Scientist: One glutamate on a strand of the target, an SMI1/KNR4 family protein from Xanthomonas, meets both CDR1 and CDR3 of the starting nanobody.

The target sequence is: MSEISDLIELISSRRDCIVLPVAREAEISSHLPADLKSFYEVCGGVELFTHAEYPLAVSAPNELHLSNEVIVGEINLGDITDSWVIVATGRSDEYVSLDTGAERLGWCYDSFWDRHGVAGSCPVIARSFSEFLRKSVECAGQRYYWLADGFQSYGDAYDD

The starting nanobody is: QVQLQESGGGLVQAGGSLRLSCAASGRTLILKSMGWFRQAPGKEREFVTAIYLLDGSTNYADSVKGRFTISRDNAKNTAYLQMNSLKPEDTAVYYCAGSPFSYALEYGRADYWGQGTQVTVSS

Here is the predicted structure of the unmutated complex.
């Protein structure tokens, strides 16, 4: 049993979470990290803590839109964000990006509308999709873990 | 931001029909559901119907089942509410609603709201 399969079993057991059906007709990019590809083998996304103050919708495979397209309204900006896709959406323009670039494949970033692409304000909140999903489930909808007091990021996205 | 704009409200005789439209603009790629709520004077806003945008599945409040039909034109980012066999108790301001969550609307939760359009059904 993979960590992803264990997490999906946990999510499916909760009444405040939804596991969406596998998207059988969706094309799964070969450039996605392996744990995200494994996730899409067993579901078409999840919706976490749907009745709580901090619900989170994890993207379906056909909803992995380029973060710049969604947040900025244009693509190919010549920036490190060019490889980022929306992996999760909260309420009120709250976004999490996942990096599809080779150097940081699977890294996740706080891409709130006012933090996305802003050097010094765009933390790395996970180094894999599996880490992001696990930490999000562990917060039980009380607060997004990257917003909690005392959160220690891996640094800013624009740090070397 | 997602912006929602309703149109198509008006005055109609009981037994008549109206069709409401709701156009979505802005960051519409994140929407998973759209729907309608209504609020009569002096009453709480209530859920009417929702459509899940990925597969087109729908949910209806019991008071409107069989009379109202929600649909969507994906190319235009527009949801429609066809209201048939209208009754005086359908009189309300109808609000378009949207969410990045599939089933939030039927729990009374929306992340985006339109300005509302008046529907008046005379007896």
């Amino acid at each position: 049993m993979s960590e992803i399969s264990d997490l999906i079993e946990l999510i499916s057991s909760r009444r405040d979470c939804i596991v969406l059906p596998v998207a059988r007709e969706a094309e799964i990019s070969s450039h996605l990290p392996a744990d995200l590809k494994s996730f899409y083998e067993v579901c078409g996304g999840v919706e976490l803590f749907t009745h709580a103050e901090y619900p989170l919708a994890v993207s379906a495979p056909n909803e992995l839109h380029l973060s710049n397209e969604v947040i900025v309204g244009e693509i190919n900006l010549g920036d490190i964000t060019d490889s980022w896709v929306i992996v999760a959406t909260g309420r009120s323009d709250e976004y999490v990006s996942l990096d599809t670039g080779a150097e940081r494949l699977g890294w996740c970033y706080d891409s709130f509308w006012d933090r996305h692409g802003v050097a010094g304000s765009c933390p790395v909140i996970a180094r894999s999709f599996s880490e992001f999903l696990r930490k999000s489930v562990e917060c039980a909808g009380q607060r997004y873990y990257w917003l909690a007091d005392g959160f220690q990021s891996y640094g800013d996205a624009y740090d070397d | 931001q997602v912006q929602l704009q309703e149109s198509g409200g008006g005055l109609v005789q009981a037994g008549g029909s109206l069709r409401l439209s709701c156009a979505a603009s802005g960051r519409t790629l994140i929407l998973k559901s759209m729907g309608w709520f209504r609020q009569a004077p002096g009453k709480e806003r209530e859920f009417v119907t929702a459509i899940y945008l990925l597969d087109g599945s729908t949910n209806y409040a019991d008071s409107v089942k069989g009379r109202f039909t929600i649909s969507r034109d994906n190319a235009k980012n527009t949801a429609y509410l066809q209201m048939n066999s209208l009754k005086p108790e359908d009189t309300a301001v109808y609000y378009c609603a949207g969410s990045p969550f599939s089933y939030a609307l039927e729990y009374g939760r929306a992340d985006y709201w339109g300005q509302g359009t008046q529907v008046t059904v005379s007896s």

Colleague: That is Glu47, with numbering running sequentially along each chain rather than by an antibody scheme. All structures and outcomes here are computed, not measured.

Scientist: How does F101D compare with the starting design?

Colleague: It ranks far lower. The binder's Phe101, in CDR3, rests against the target's Glu47, Pro55, Leu56, Ala57 and Gly90, whereas the variant has no reliable placement. Aspartate probably gives up that broad packing while bringing a negative charge near Glu47.

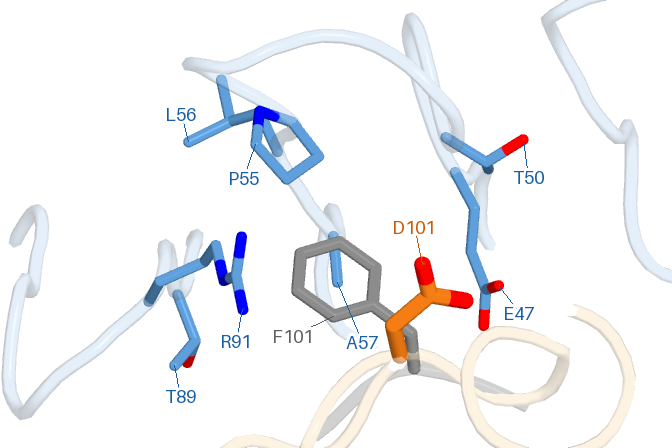
F101D is overlaid on the earlier pose near Glu47, Pro55 and Leu56, with the old side chain gray, the new one orange and target residues blue. Each close-up shows one of several predicted models, with close polar atoms joined by dashes; only those that persist from model to model count as bonds in the text.

Scientist: What about I30V+S102D?

Colleague: The pair is predicted to impair binding severely. Ile30 in CDR1 leans on the target's Tyr95, and Ser102 in CDR3 hydrogen-bonds to Glu47, partly through its backbone. The new pose is uncertain, but valine has less reach and aspartate could repel Glu47.

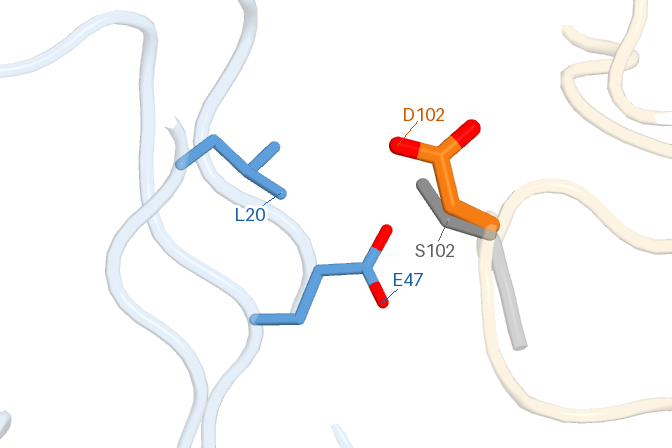
S102D is shown with the target's Leu20 and Glu47.

Scientist: And F101Y+D111E?

Colleague: Though conservative, it is far inferior by the score, with no dependable pose. Tyrosine adds a hydroxyl to the closely packed ring, and glutamate lengthens Asp111, which forms a salt bridge from CDR3 to the target's Arg91. Either could spoil the fit.

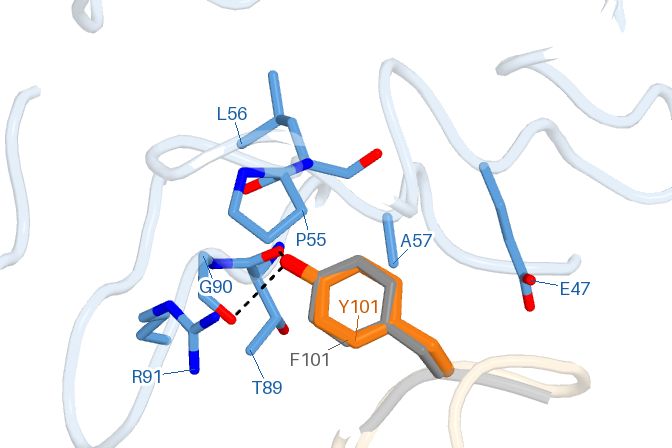
F101Y is shown among the target's Glu47, Pro55, Leu56 and Ala57.

Scientist: How does S102K+D111Y fare?

Colleague: It is computed to be highly unfavorable. Lysine might seem a natural partner for Glu47, but it replaces serine's hydroxyl, and tyrosine cannot make the salt bridge to Arg91. Without a trustworthy pose, the blame cannot be divided.

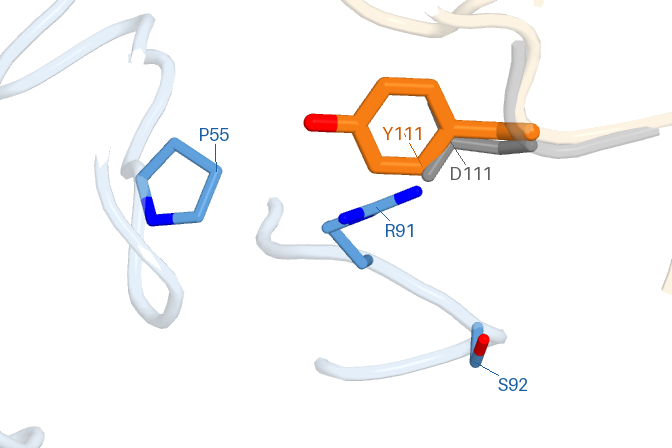
D111Y is laid onto the earlier pose beside the target's Arg91 and Ser92.

Scientist: What does F101S+Y112L do?

Colleague: It ranks much lower, and its position on the target is unresolved. Tyr112 in CDR3 only grazes the target's Ser92 and Asp93, so shrinking the well-packed Phe101 to serine is the likelier cause.

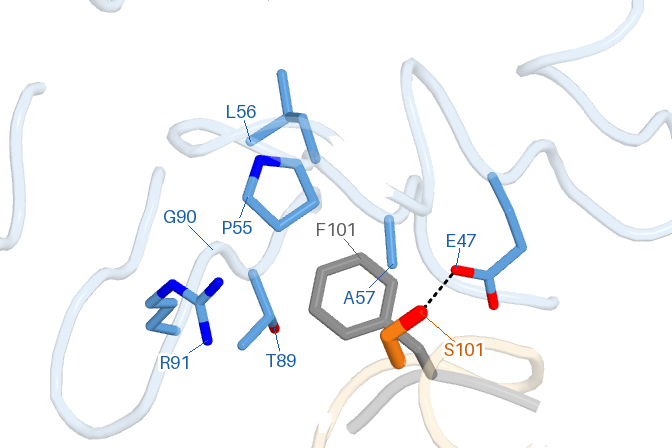
F101S is shown near the target's Glu47, Pro55 and Leu56.

Scientist: What comes of F101Y+Y103D?

Colleague: It is predicted to be very harmful, and no convincing complex emerges. Besides the extra hydroxyl at 101, it puts a charge where CDR3's Tyr103 lies against the target's Ile18, a hydrophobic partner unlikely to welcome aspartate.

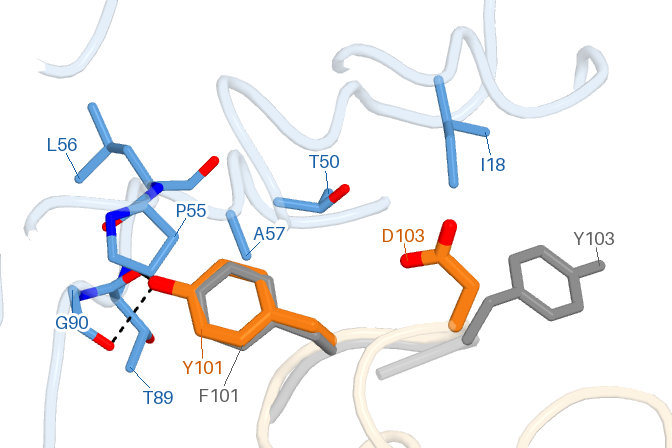
F101Y+Y103D is shown with the target's Ile18, Pro55 and Leu56.

Scientist: And R27L+F101L?

Colleague: The score finds it greatly inferior, with the docking left in doubt. Arg27 in CDR1 hydrogen-bonds to the backbone of the target's helical Val70 and Ile71, packs against them and Tyr95, and pairs with Asp93. Leucine offers none of those polar bonds, and at 101 it lacks the flat ring.

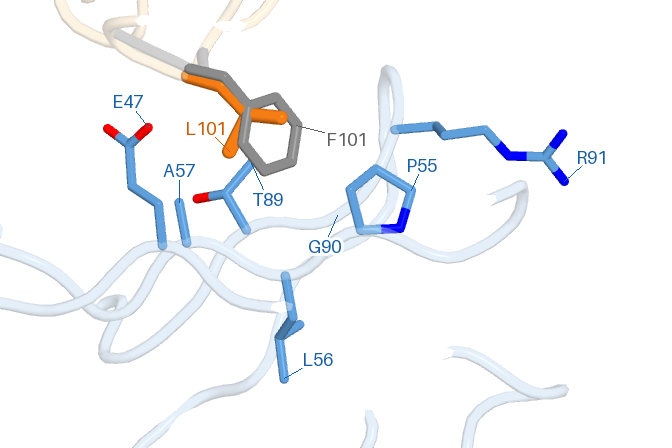
F101L is shown near the target's Pro55, Leu56 and Ala57.

Scientist: Where does K32S+S102R land?

Colleague: It ranks far below the running best, still the starting design. Lys32 in CDR1 forms salt bridges with the target's Glu47 and Glu63, which serine cannot do. Arginine at 102 apparently fails to compensate, though the pose is too uncertain to show why.

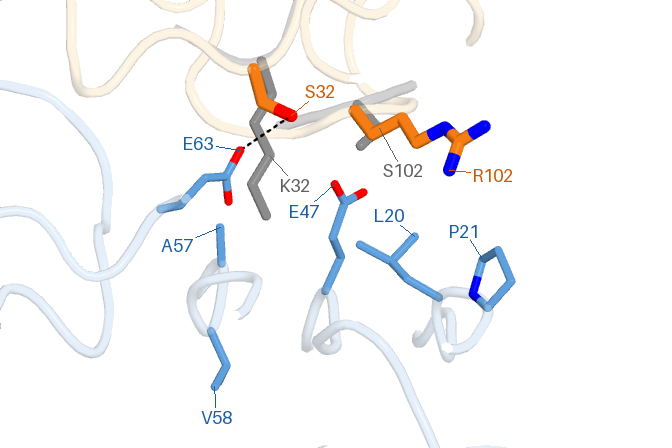
K32S+S102R is shown with the target's Leu20, Glu47 and Glu63.

Scientist: What about S102F+R109I?

Colleague: It is computed to be unfavorable, with no settled pose. Arg109 in CDR3 hydrogen-bonds to the backbone of the target's Thr50 and Ala52 and packs against His51, but sits near the like-charged Arg91. Isoleucine removes both the bonds and that charge, while phenylalanine may crowd Glu47.

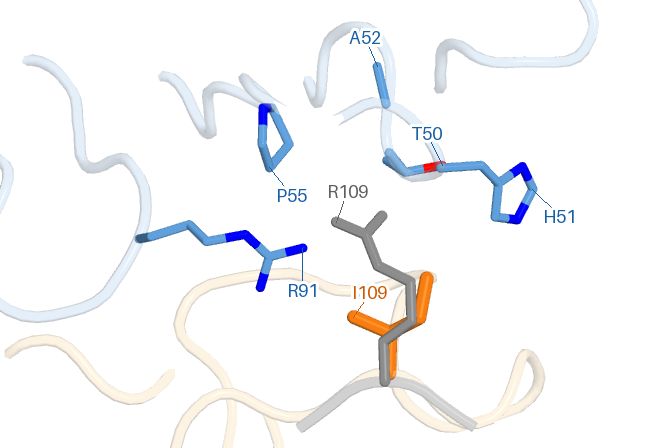
R109I is shown near the target's Thr50, His51 and Arg91.

Scientist: How about Y103F+D111Y?

Colleague: It is predicted to impair binding badly, and the placement is unreliable. Phenylalanine keeps a ring that could meet Ile18, so I suspect the loss of Asp111's pairing with Arg91.

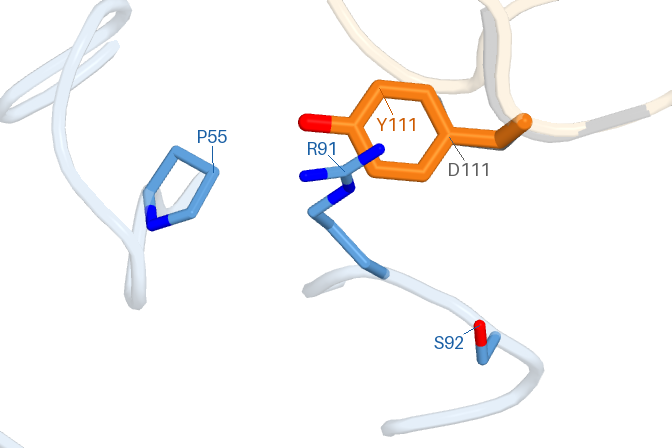
D111Y is overlaid on the earlier pose near the target's Pro55 and Arg91.

Scientist: And R109T+D111P?

Colleague: This variant ranks lower and has no clear pose. Threonine probably cannot reach the target backbone that Arg109 holds, while proline removes the salt bridge to Arg91 and constrains CDR3.

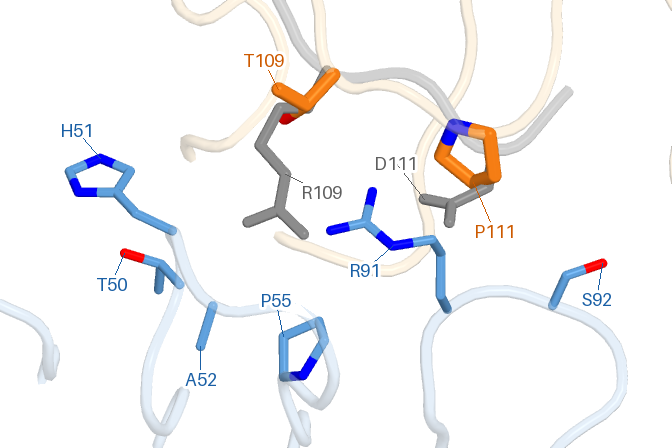
R109T+D111P is shown with the target's Thr50, His51 and Arg91.

Scientist: What happens with S102L+Y112N?

Colleague: It ranks higher and becomes the running best. Leu102 keeps the backbone hydrogen bond to Glu47 and trades serine's side-chain bond for packing against the target's Leu20. Asn112 has no lasting contact where tyrosine only brushed the surface. The hydrophobic contact may help, but neither edit appears alone.

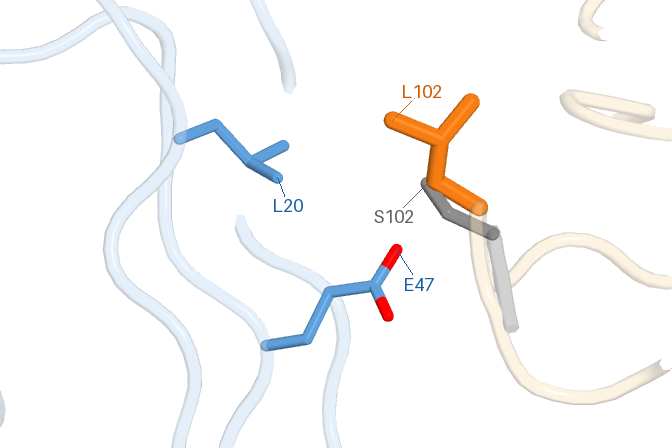
S102L is shown beside the target's Leu20 and Glu47.

Scientist: On that design, what does K32R+R109I do?

Colleague: It is predicted to improve binding, and both edits carry forward. In the preceding design Lys32 pairs only with Glu63; Arg32 bridges Glu47 and Glu63 and hydrogen-bonds to the backbone of the target's Val58, as suits its broad guanidinium group. Ile109 gives up the Thr50 bond and merely skims His51 and Arg91, but removes a positive charge near the latter. Leu102 also gains packing against Glu47. R109I has now appeared in both a losing and a winning pair, so its own effect is unclear.

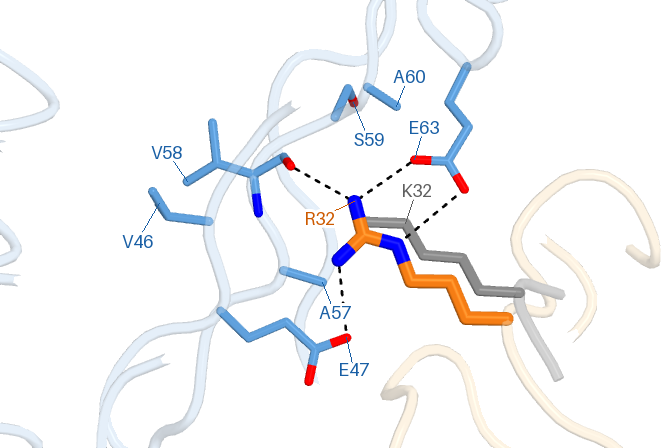
K32R is shown with the target's Glu47, Val58 and Glu63.

Scientist: What about R32W+L54Y?

Colleague: It is far inferior by the score, and no credible pose remains. Tryptophan cannot reproduce Arg32's salt bridges, and tyrosine adds bulk where Leu54, in CDR2, rests on Glu63. This acidic patch probably suits a cation better than two large rings.

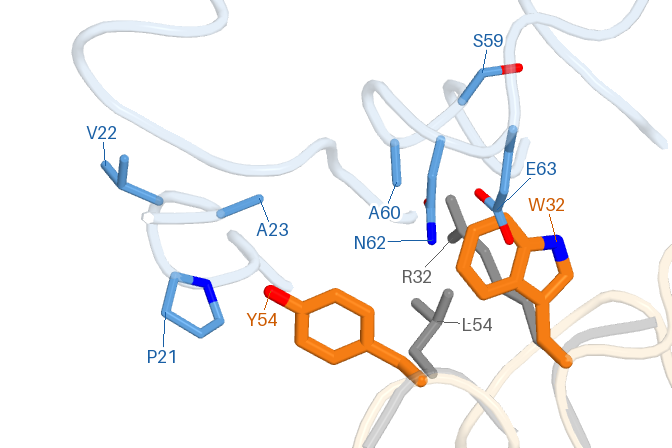
R32W+L54Y is laid onto the earlier pose near the target's Ser59, Asn62 and Glu63.

Scientist: And Y107G?

Colleague: It is predicted to be helpful and joins the running best. Tyr107 in CDR3 packs against the target's His51, whereas glycine has no stable contact, and Leu102 loses its packing on Leu20 as well. The contacts do not explain the gain; glycine might let the loop settle more easily.

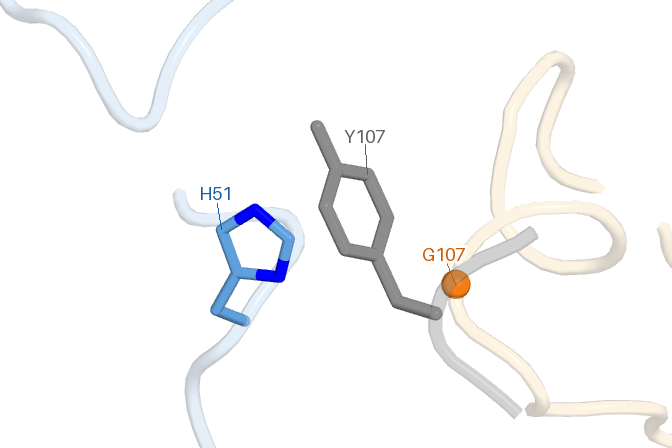
Y107G is shown beside the target's His51.

Scientist: How does S99P+P100G compare?

Colleague: It is computed to be strongly unfavorable, with an ill-defined pose. In CDR3, Ser99 lightly touches Arg91 and Pro100 sits on the target's Thr89. Shifting the proline removes that packing side chain and may reshape the backbone leading into Phe101.

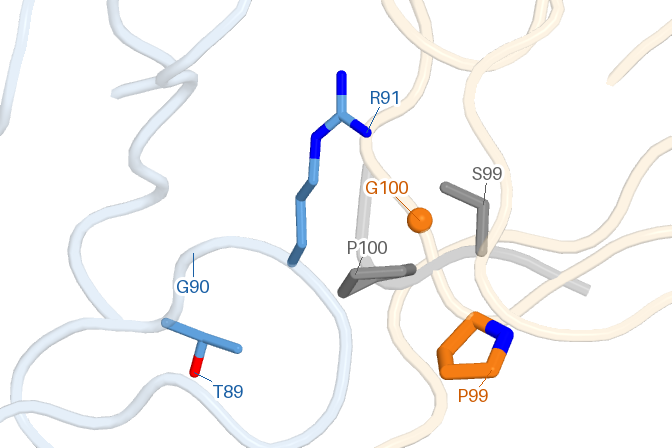
S99P+P100G is shown with the target's Thr89, Gly90 and Arg91.

Scientist: What does F101K+D111Y give?

Colleague: It ranks far lower and cannot be placed with confidence. Phe101 by now also packs against Arg91, so lysine would replace the ring with a like charge, while tyrosine removes Arg91's acidic partner.

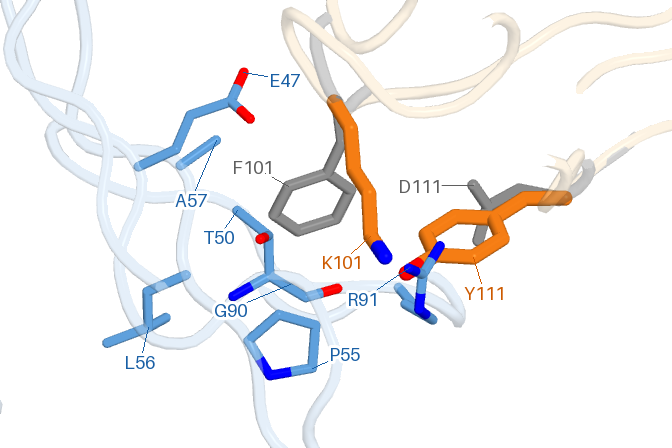
F101K+D111Y is overlaid on the earlier pose near the target's Glu47, Pro55 and Arg91.

Scientist: Which design is best overall?

Colleague: The one carrying K32R+S102L+Y107G+R109I+Y112N, which ranks far above the start and has a confidently predicted interface.

Its sequence is: QVQLQESGGGLVQAGGSLRLSCAASGRTLILRSMGWFRQAPGKEREFVTAIYLLDGSTNYADSVKGRFTISRDNAKNTAYLQMNSLKPEDTAVYYCAGSPFLYALEGGIADNWGQGTQVTVSS

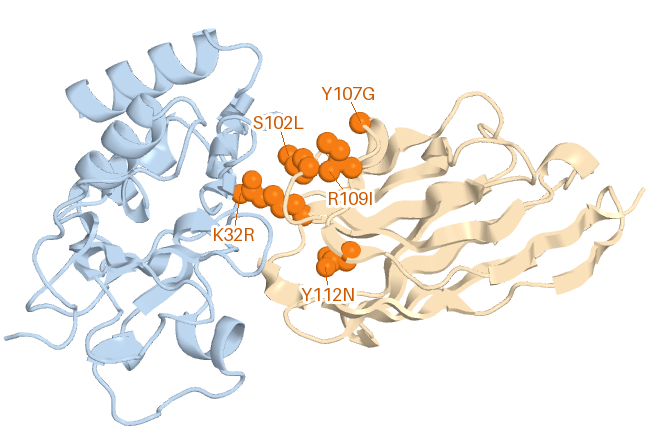
The final complex is shown with the target pale blue, the binder pale orange and side chains that differ from the start as orange spheres.

Scientist: So what does this target want from a binder?

Colleague: The predictions favor phenylalanine at binder position 101, spread over the target's Pro55, Leu56 and Ala57. Every variant replacing it ranks far lower, though only F101D isolates the position. They also favor arginine at 32 for Glu47 and Glu63, arginine at 27 for Asp93 and the Val70 and Ile71 backbone, and aspartate at 111 for Arg91, on the evidence of paired edits.

Leucine at 102 keeps a backbone bond to Glu47. Around it, the binder's Leu29, Ile30, Leu54, Pro100 and Tyr103 supply packing against the target's Val70, Tyr95, Glu63, Thr89 and Ile18, respectively. Glycine is favored over tyrosine at 107, and the contacts of 109 and 112 look dispensable.

The predictions argue against replacing the ring at 101, removing the charges at 27, 32 or 111, moving the proline at 100, or putting a charged or aromatic side chain at 102.